# Tuning an antibody Fv against TK0768

The target is TK0768, a UPF0235 family protein from the archaeal family Thermococcaceae. The antibody's site on it spans several strands and the loops between them.

Target sequence: MKFIKETKEGVLIMIYVQPKAKKNAIEGVDGWRGRLKVRIAAPPVEGKANKEVVKFFSKLLGAEVNIVRGETSREKDLLVKGLSVEEVRKKLGV

Starting Fv: VH: QVQLQESGPGLVKPSQTLSLTCSFSGFSGSLSDMSVGWIRQPSGKGLEWLAHIGFFDHKHYNPSLKSRLTISKDTSKNQVSLKITSVTAADTAVYFCARAREGRSVYDSWGQGTLVTVSS VL: DIQMTQSTSSLSASVGDRVTITCRASQSITDELNWYQQKPGKAVKLLIYWADDLESGVPSRFSGSGSGTDYTLTISSLQQEDFATYFCQQDKKAPLTFGQGTKLEIK

Predicted complex (target, then binder):
Amino acid sequence: MKFIKETKEGVLIMIYVQPKAKKNAIEGVDGWRGRLKVRIAAPPVEGKANKEVVKFFSKLLGAEVNIVRGETSREKDLLVKGLSVEEVRKKLGV
Amino acid sequence: QVQLQESGPGLVKPSQTLSLTCSFSGFSGSLSDMSVGWIRQPSGKGLEWLAHIGFFDHKHYNPSLKSRLTISKDTSKNQVSLKITSVTAADTAVYFCARAREGRSVYDSWGQGTLVTVSS
Amino acid sequence: DIQMTQSTSSLSASVGDRVTITCRASQSITDELNWYQQKPGKAVKLLIYWADDLESGVPSRFSGSGSGTDYTLTISSLQQEDFATYFCQQDKKAPLTFGQGTKLEIK
């Protein structure tokens, strides 16, 4: 999985966010970006979309999730603590 | 502001390998924080996307050129390279490199282009 | 592959005119559509990204609109420096593809 990496601080998930969706969903792998494409039910105001991203992934993974890169962009890197890469893959359905 | 400069051979004979380099300057941070694409334009024609290299050496190629393309990134030299094998006259074009800065996946800075002619 | 069509290859207009350039995708690209300006002897310039977001430093007379398959670049009051070729480009799916371009000529 090119968009999931193990690091010293936890598991990194590289995502691409499309805001203003009807519901939160993992859309699939974005092949040319090398990211997990995610639809987020929040306006494209950075603070609102970021809160919804963290909420969605924290609930989905049952773990602490923080945006560590890309707070002001559609390409975001999420850090997941307390799970292995394999556990993250299973919970994402990838 | 980031500045991109393409360099290439100018003239290449058919069946040879075309090698291009994109050099980056005028930015803070690392080339590892951006994605780079190559685009070409044959004379009097439109733009054709060739390849993209992103984070963690992620690479993607235009399938119409398939295995003829190789893209690579050298972050220590602030360079991205493109090779095109087995060139023909159809590969004659102006070649551009372009940068997508962190987070956008949109080519927001382009080089001026370098003309490559494939001729016997 | 997603085909991008600019139905007009060349367009003539006068300074001060409102100009509209259209672009159609062969399938929905949601809002993953960029507009570029190409002038002879100069680097290609990004104008609009994500269909309707204006790039920093681009004059406000440029605007983008559209969704799904149909997209529009508008220049609200044409200036002499706007003589150029304009390309749309989708980045929803590789291979990334461009429209064939619309050459804007100033009378």

Numbering runs sequentially along each chain and follows no antibody scheme. On the target, one loop presents Gly31, Trp32 and Arg33, and another presents Ser73 and Arg74. The neighboring strands contribute Lys5, Met14, Gln18, Lys37, Arg69 and Glu75, among others. Every structure and effect on binding here is a computed estimate, presumably reasonable but never measured. Each candidate makes one swap in the best design so far and is compared with it.

## The heavy-chain loops

The first candidate changes heavy-chain Tyr107 to Pro in CDR-H3, where the tyrosine only grazes target Trp32. This is predicted to destabilize the complex severely. The Fv can no longer be placed reliably on the target, and so faint a contact does not explain that. Proline restricts the backbone and lacks an amide hydrogen, so it may distort the loop.

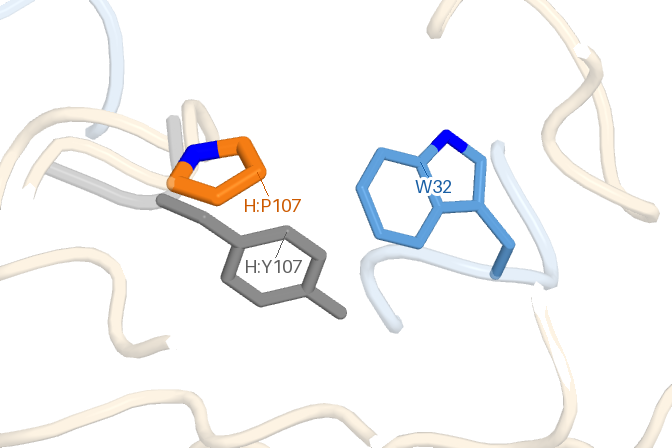
Heavy-chain Tyr107 to Pro, with the old side chain in gray, the new one in orange and target Trp32 in blue. Each close-up shows one of several predicted models, with close polar atoms joined by dashes; some don't hold up in repeat predictions, and the text doesn't count them.

In CDR-H2, heavy-chain Phe56 to Tyr adds a hydroxyl to a ring that rests against target Lys5 and Met14. The swap is predicted to strengthen binding and is carried forward. Tyrosine keeps those contacts, and elsewhere the backbone of light-chain Lys92 gains a hydrogen bond to target Lys37. A ring with a polar tip plausibly suits a patch that mixes hydrophobic and charged groups.

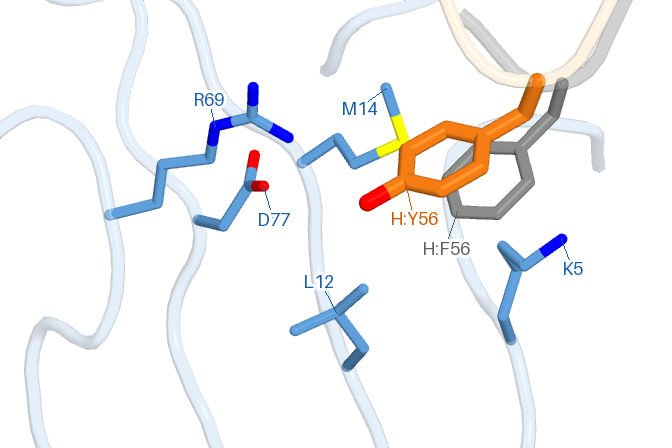
Heavy-chain Phe56 to Tyr among target Lys5, Leu12, Met14, Arg69 and Asp77.

## The light chain facing target Trp32 and Arg33

Light-chain Asp91 to Ala trims a CDR-L3 side chain that lies against target Trp32 and forms a salt bridge with target Arg33, while its backbone hydrogen-bonds to both. Binding is predicted to weaken sharply. Alanine retains the backbone bonds but loses the packing and the salt bridge. Heavy-chain His58 also lets go of target Gly31 and Gly34, and new heavy-chain contacts with target Trp32 and Ser73 apparently fail to compensate. Alanine may be too small to keep the target loop seated.

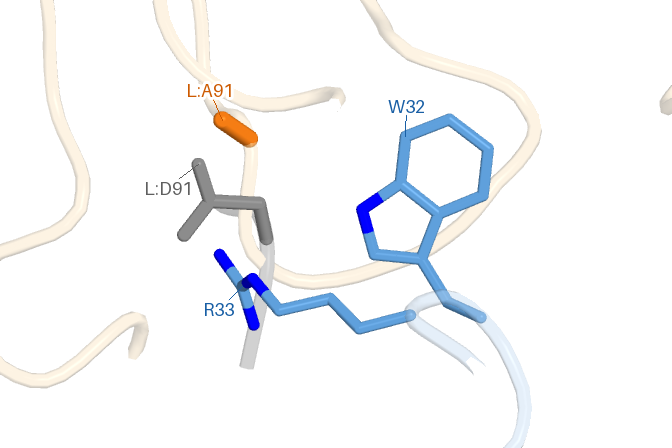
Light-chain Asp91 to Ala beside target Trp32 and Arg33.

Further along CDR-L3, light-chain Ala94 to Leu enlarges another side chain in contact with target Trp32. The predicted result is a much less stable complex. Leucine still meets the tryptophan, and new backbone bonds reach target Glu75 and Gln18. However, heavy-chain Asp33 loses its salt bridge to target Arg69, and heavy-chain Tyr56 leaves target Lys5 and Met14. The extra bulk seems to shift the whole Fv.

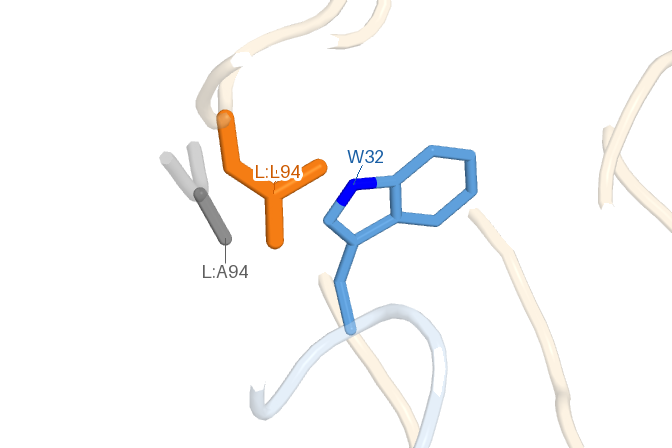
Light-chain Ala94 to Leu next to target Trp32.

In CDR-L1, the swap is light-chain Glu32 to Trp. The glutamate forms salt bridges with target Arg33 and Lys37 and a hydrogen bond with target Gln18, though it sits near the like charge of target Asp30. This candidate is predicted to weaken binding greatly. No trustworthy bound arrangement emerges, so there are no new contacts to read. Probably the lost charge pairing and the added bulk outweigh any relief from repulsion.

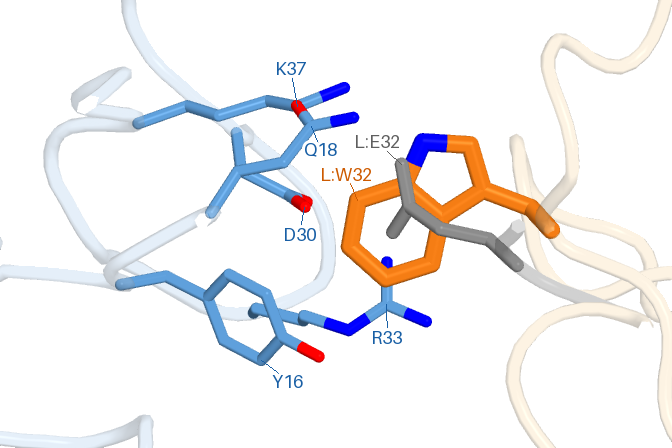
Light-chain Glu32 to Trp with target Tyr16, Gln18, Asp30, Arg33 and Lys37.

## Both sides of the target's tryptophan loop

Heavy-chain His60 to Ala removes a CDR-H2 ring that touches target Gly31 and Trp32 and hydrogen-bonds to the backbone of that glycine. It is predicted to stabilize the complex, so the best design so far now carries heavy-chain Tyr56 and Ala60. Alanine keeps only the contact with the tryptophan, and light-chain Lys92 is no longer close to the like charge of target Lys37. Perhaps the smaller residue lets the target loop settle more comfortably, which could be worth more than the hydrogen bond.

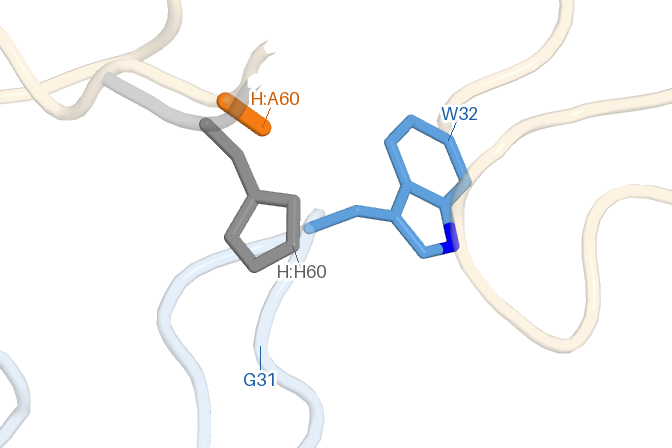
Heavy-chain His60 to Ala alongside target Gly31 and Trp32.

Light-chain Asp91 to Ser puts a small, neutral hydroxyl group in place of the carboxylate, on the residue that touches target Trp32 and pairs with target Arg33. Predicted binding is essentially unchanged, and aspartate stays. Serine loses the salt bridge but preserves the backbone bonds and, unlike alanine, the packing against the tryptophan. Nearby, light-chain Glu32 trades target Gln18 for Tyr16 and moves clear of target Asp30. This suggests that fit matters more than charge at light-chain position 91.

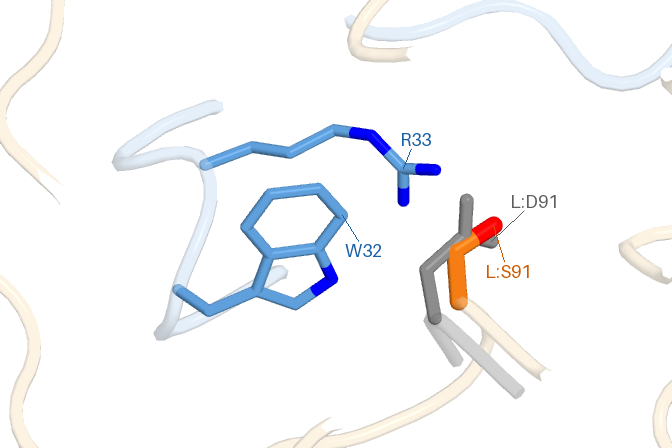
Light-chain Asp91 to Ser with target Trp32 and Arg33.

## CDR-H3 and the light-chain rim

Heavy-chain Gly103 to Lys adds a side chain where the CDR-H3 backbone hydrogen-bonds directly to the backbone of target Arg74 and Glu75. The swap is predicted to weaken binding. The lysine's backbone keeps the bond to target Arg74 and picks up target Ser73, but loses its hold on target Glu75. Heavy-chain Ser105 also slips off target Trp32. Glycine likely permits a close approach that lysine disturbs, and the new charge finds no salt bridge in return.

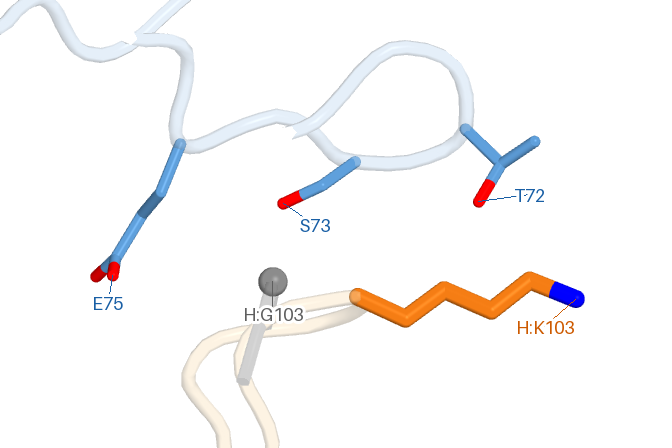
Heavy-chain Gly103 to Lys near target Thr72, Ser73 and Glu75.

Light-chain Lys93 to Ser shortens a CDR-L3 residue that only brushes target Trp32. The complex is predicted to be about as stable as before, and the swap is not kept. Serine is just as peripheral, so this side chain probably contributes little to the interface.

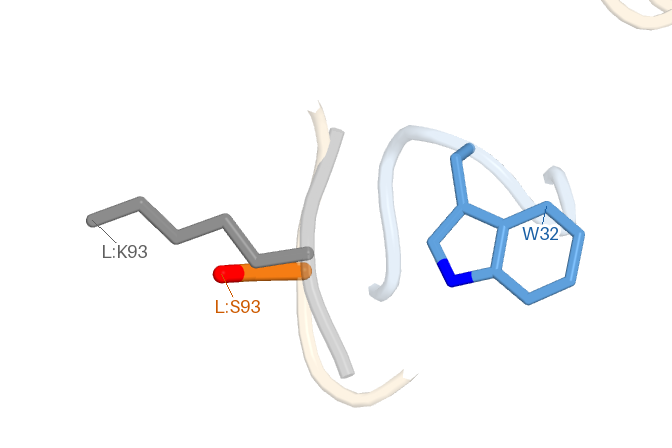
Light-chain Lys93 to Ser, shown with target Trp32.

In CDR-L1, light-chain Thr30 to Leu replaces a residue that hydrogen-bonds to target Gln18. There is no appreciable change in predicted binding, and threonine remains. Leucine gives up the bond and hardly reaches the glutamine. A hydrogen bond at the rim may be worth little because water can stand in for it.

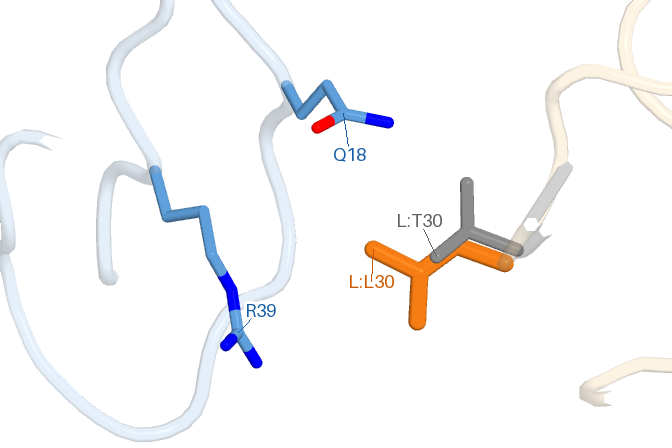
Light-chain Thr30 to Leu near target Gln18 and Arg39.

## CDR-H2 and CDR-L3

Heavy-chain His52 to Trp puts a larger ring where histidine sits against target Trp32. This is predicted to destabilize the complex. The new ring keeps that contact, but heavy-chain Gly103 loses part of its hydrogen bonding to target Arg74 and Glu75, and light-chain Lys92 again approaches target Lys37. As with leucine at light-chain position 94, bulk beside the target's tryptophan appears to cost contacts elsewhere.

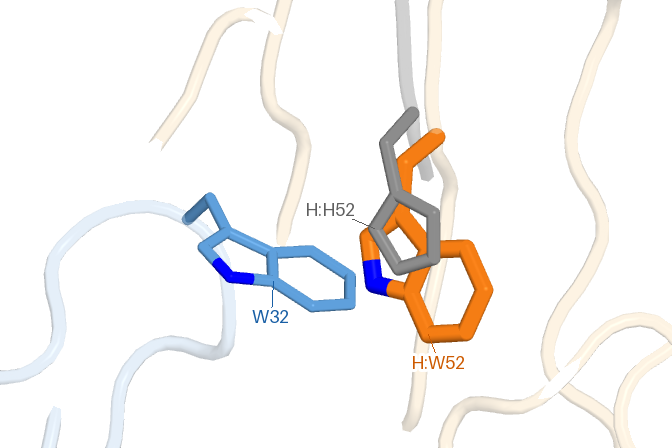
Heavy-chain His52 to Trp beside target Trp32.

Light-chain Asp91 to Leu exchanges the acid that contacts target Trp32 and Arg33 for a hydrophobic side chain of similar shape. Binding is predicted to hold roughly steady, so aspartate is retained. Leucine maintains the backbone bonds and lies against the tryptophan, while light-chain Glu32 again switches from target Gln18 to Tyr16. Together with serine, this argues that the salt bridge here is dispensable.

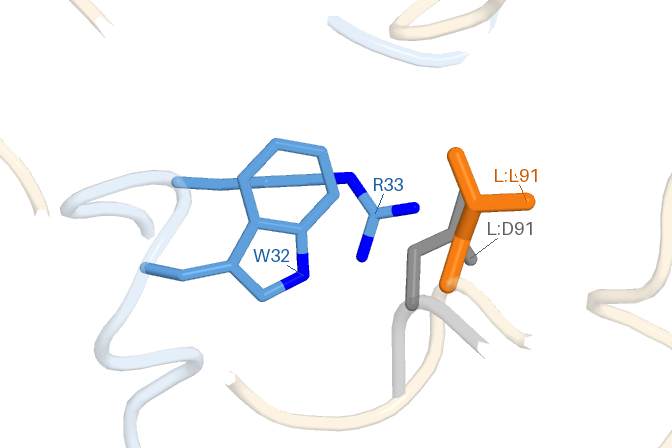
Light-chain Asp91 to Leu next to target Trp32 and Arg33.

Heavy-chain Phe55 to Tyr modifies a ring that, in the best design so far, only skims target Arg35, Arg69 and Glu75. The predicted effect on stability is negligible, and phenylalanine stays. Tyrosine makes only glancing contact with target Arg35 and Glu75, and its hydroxyl seems to find no partner. The same chemical change can thus fare differently at adjacent positions.

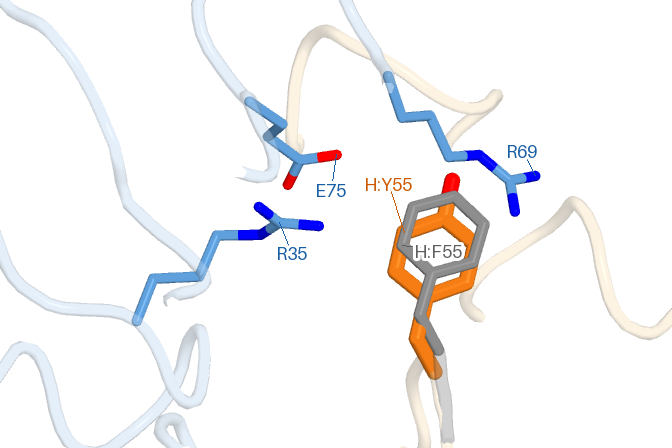
Heavy-chain Phe55 to Tyr among target Arg35, Arg69 and Glu75.

Light-chain Lys92 to Pro alters a residue in marginal contact with target Asp30, Trp32, Arg33 and Lys37. Weaker binding is predicted. Proline remains faintly in touch with target Lys37, and heavy-chain Tyr56 gains contact with target Leu12, but light-chain Asp91 loses its backbone hydrogen bond to target Arg33. Proline probably constrains CDR-L3 so that its neighbor's backbone no longer lines up.

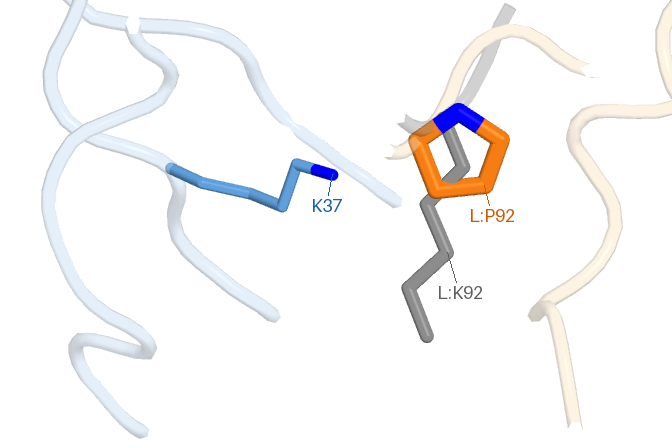
Light-chain Lys92 to Pro with target Lys37.

Light-chain Asp91 to Trp places an indole where aspartate contacts target Trp32, pairs with target Arg33 and bonds to both through its backbone. This is predicted to destabilize the complex drastically. The indole lies against both residues, but the backbone bond to the arginine disappears. Target Arg74 also loses its backbone bond with heavy-chain Gly103 and its salt bridge with light-chain Asp31. The variants here suggest a size window: aspartate, serine and leucine fit, alanine falls short, and tryptophan crowds the site.

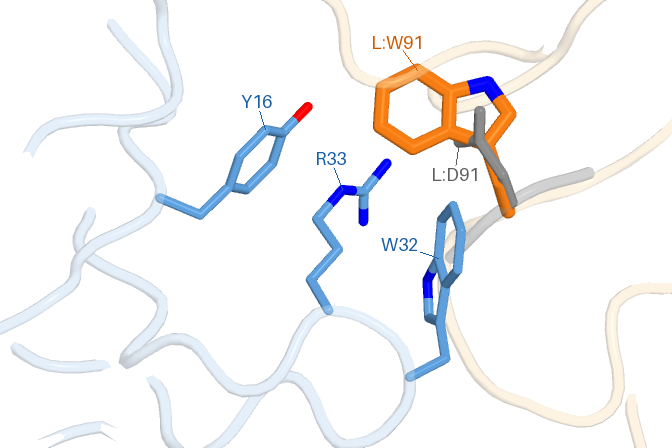
Light-chain Asp91 to Trp alongside target Trp32 and Arg33.

## The interface as a whole

The best design overall combines heavy-chain Phe56 to Tyr with heavy-chain His60 to Ala. It is predicted to bind far more strongly than the starting Fv, although the modelled interface is only moderately certain. In this model, heavy-chain Tyr56 also hydrogen-bonds to target Asp77, which may help explain the preference for its hydroxyl.

Final Fv: VH: QVQLQESGPGLVKPSQTLSLTCSFSGFSGSLSDMSVGWIRQPSGKGLEWLAHIGFYDHKAYNPSLKSRLTISKDTSKNQVSLKITSVTAADTAVYFCARAREGRSVYDSWGQGTLVTVSS VL: DIQMTQSTSSLSASVGDRVTITCRASQSITDELNWYQQKPGKAVKLLIYWADDLESGVPSRFSGSGSGTDYTLTISSLQQEDFATYFCQQDKKAPLTFGQGTKLEIK

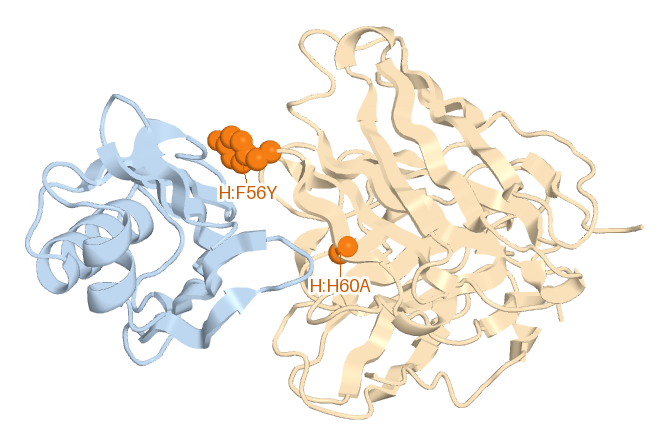
The whole final complex, with the target in pale blue, the Fv in pale orange, and the changed side chains, heavy-chain Tyr56 and Ala60, as orange spheres.

The predictions favor a snug, uncrowded seat for target Trp32, formed by heavy-chain His52, Ala60 and Ser105 and light-chain Asp91, Ala94 and Leu96. Alanine is preferred over the larger residue tried at heavy-chain position 60 and light-chain position 94. Light-chain position 91 appears to need a side chain that reaches the tryptophan while leaving the backbone bonds intact, whatever its charge.

Around that seat, they favor tyrosine at heavy-chain position 56 against target Lys5 and Met14, glycine at heavy-chain position 103 for backbone pairing with target Arg74 and Glu75, and glutamate at light-chain position 32 facing target Arg33 and Lys37. Acidic residues also pair with target Arg69 and Arg74, though no swap tests them directly. Light-chain positions 30 and 93 and heavy-chain position 55 tolerate the swaps tried. The changes to avoid, by these predictions, are extra bulk around target Trp32, a long side chain in place of heavy-chain Gly103, and proline at heavy-chain position 107 or light-chain position 92, where even a residue with little direct contact may hold a binding loop in shape.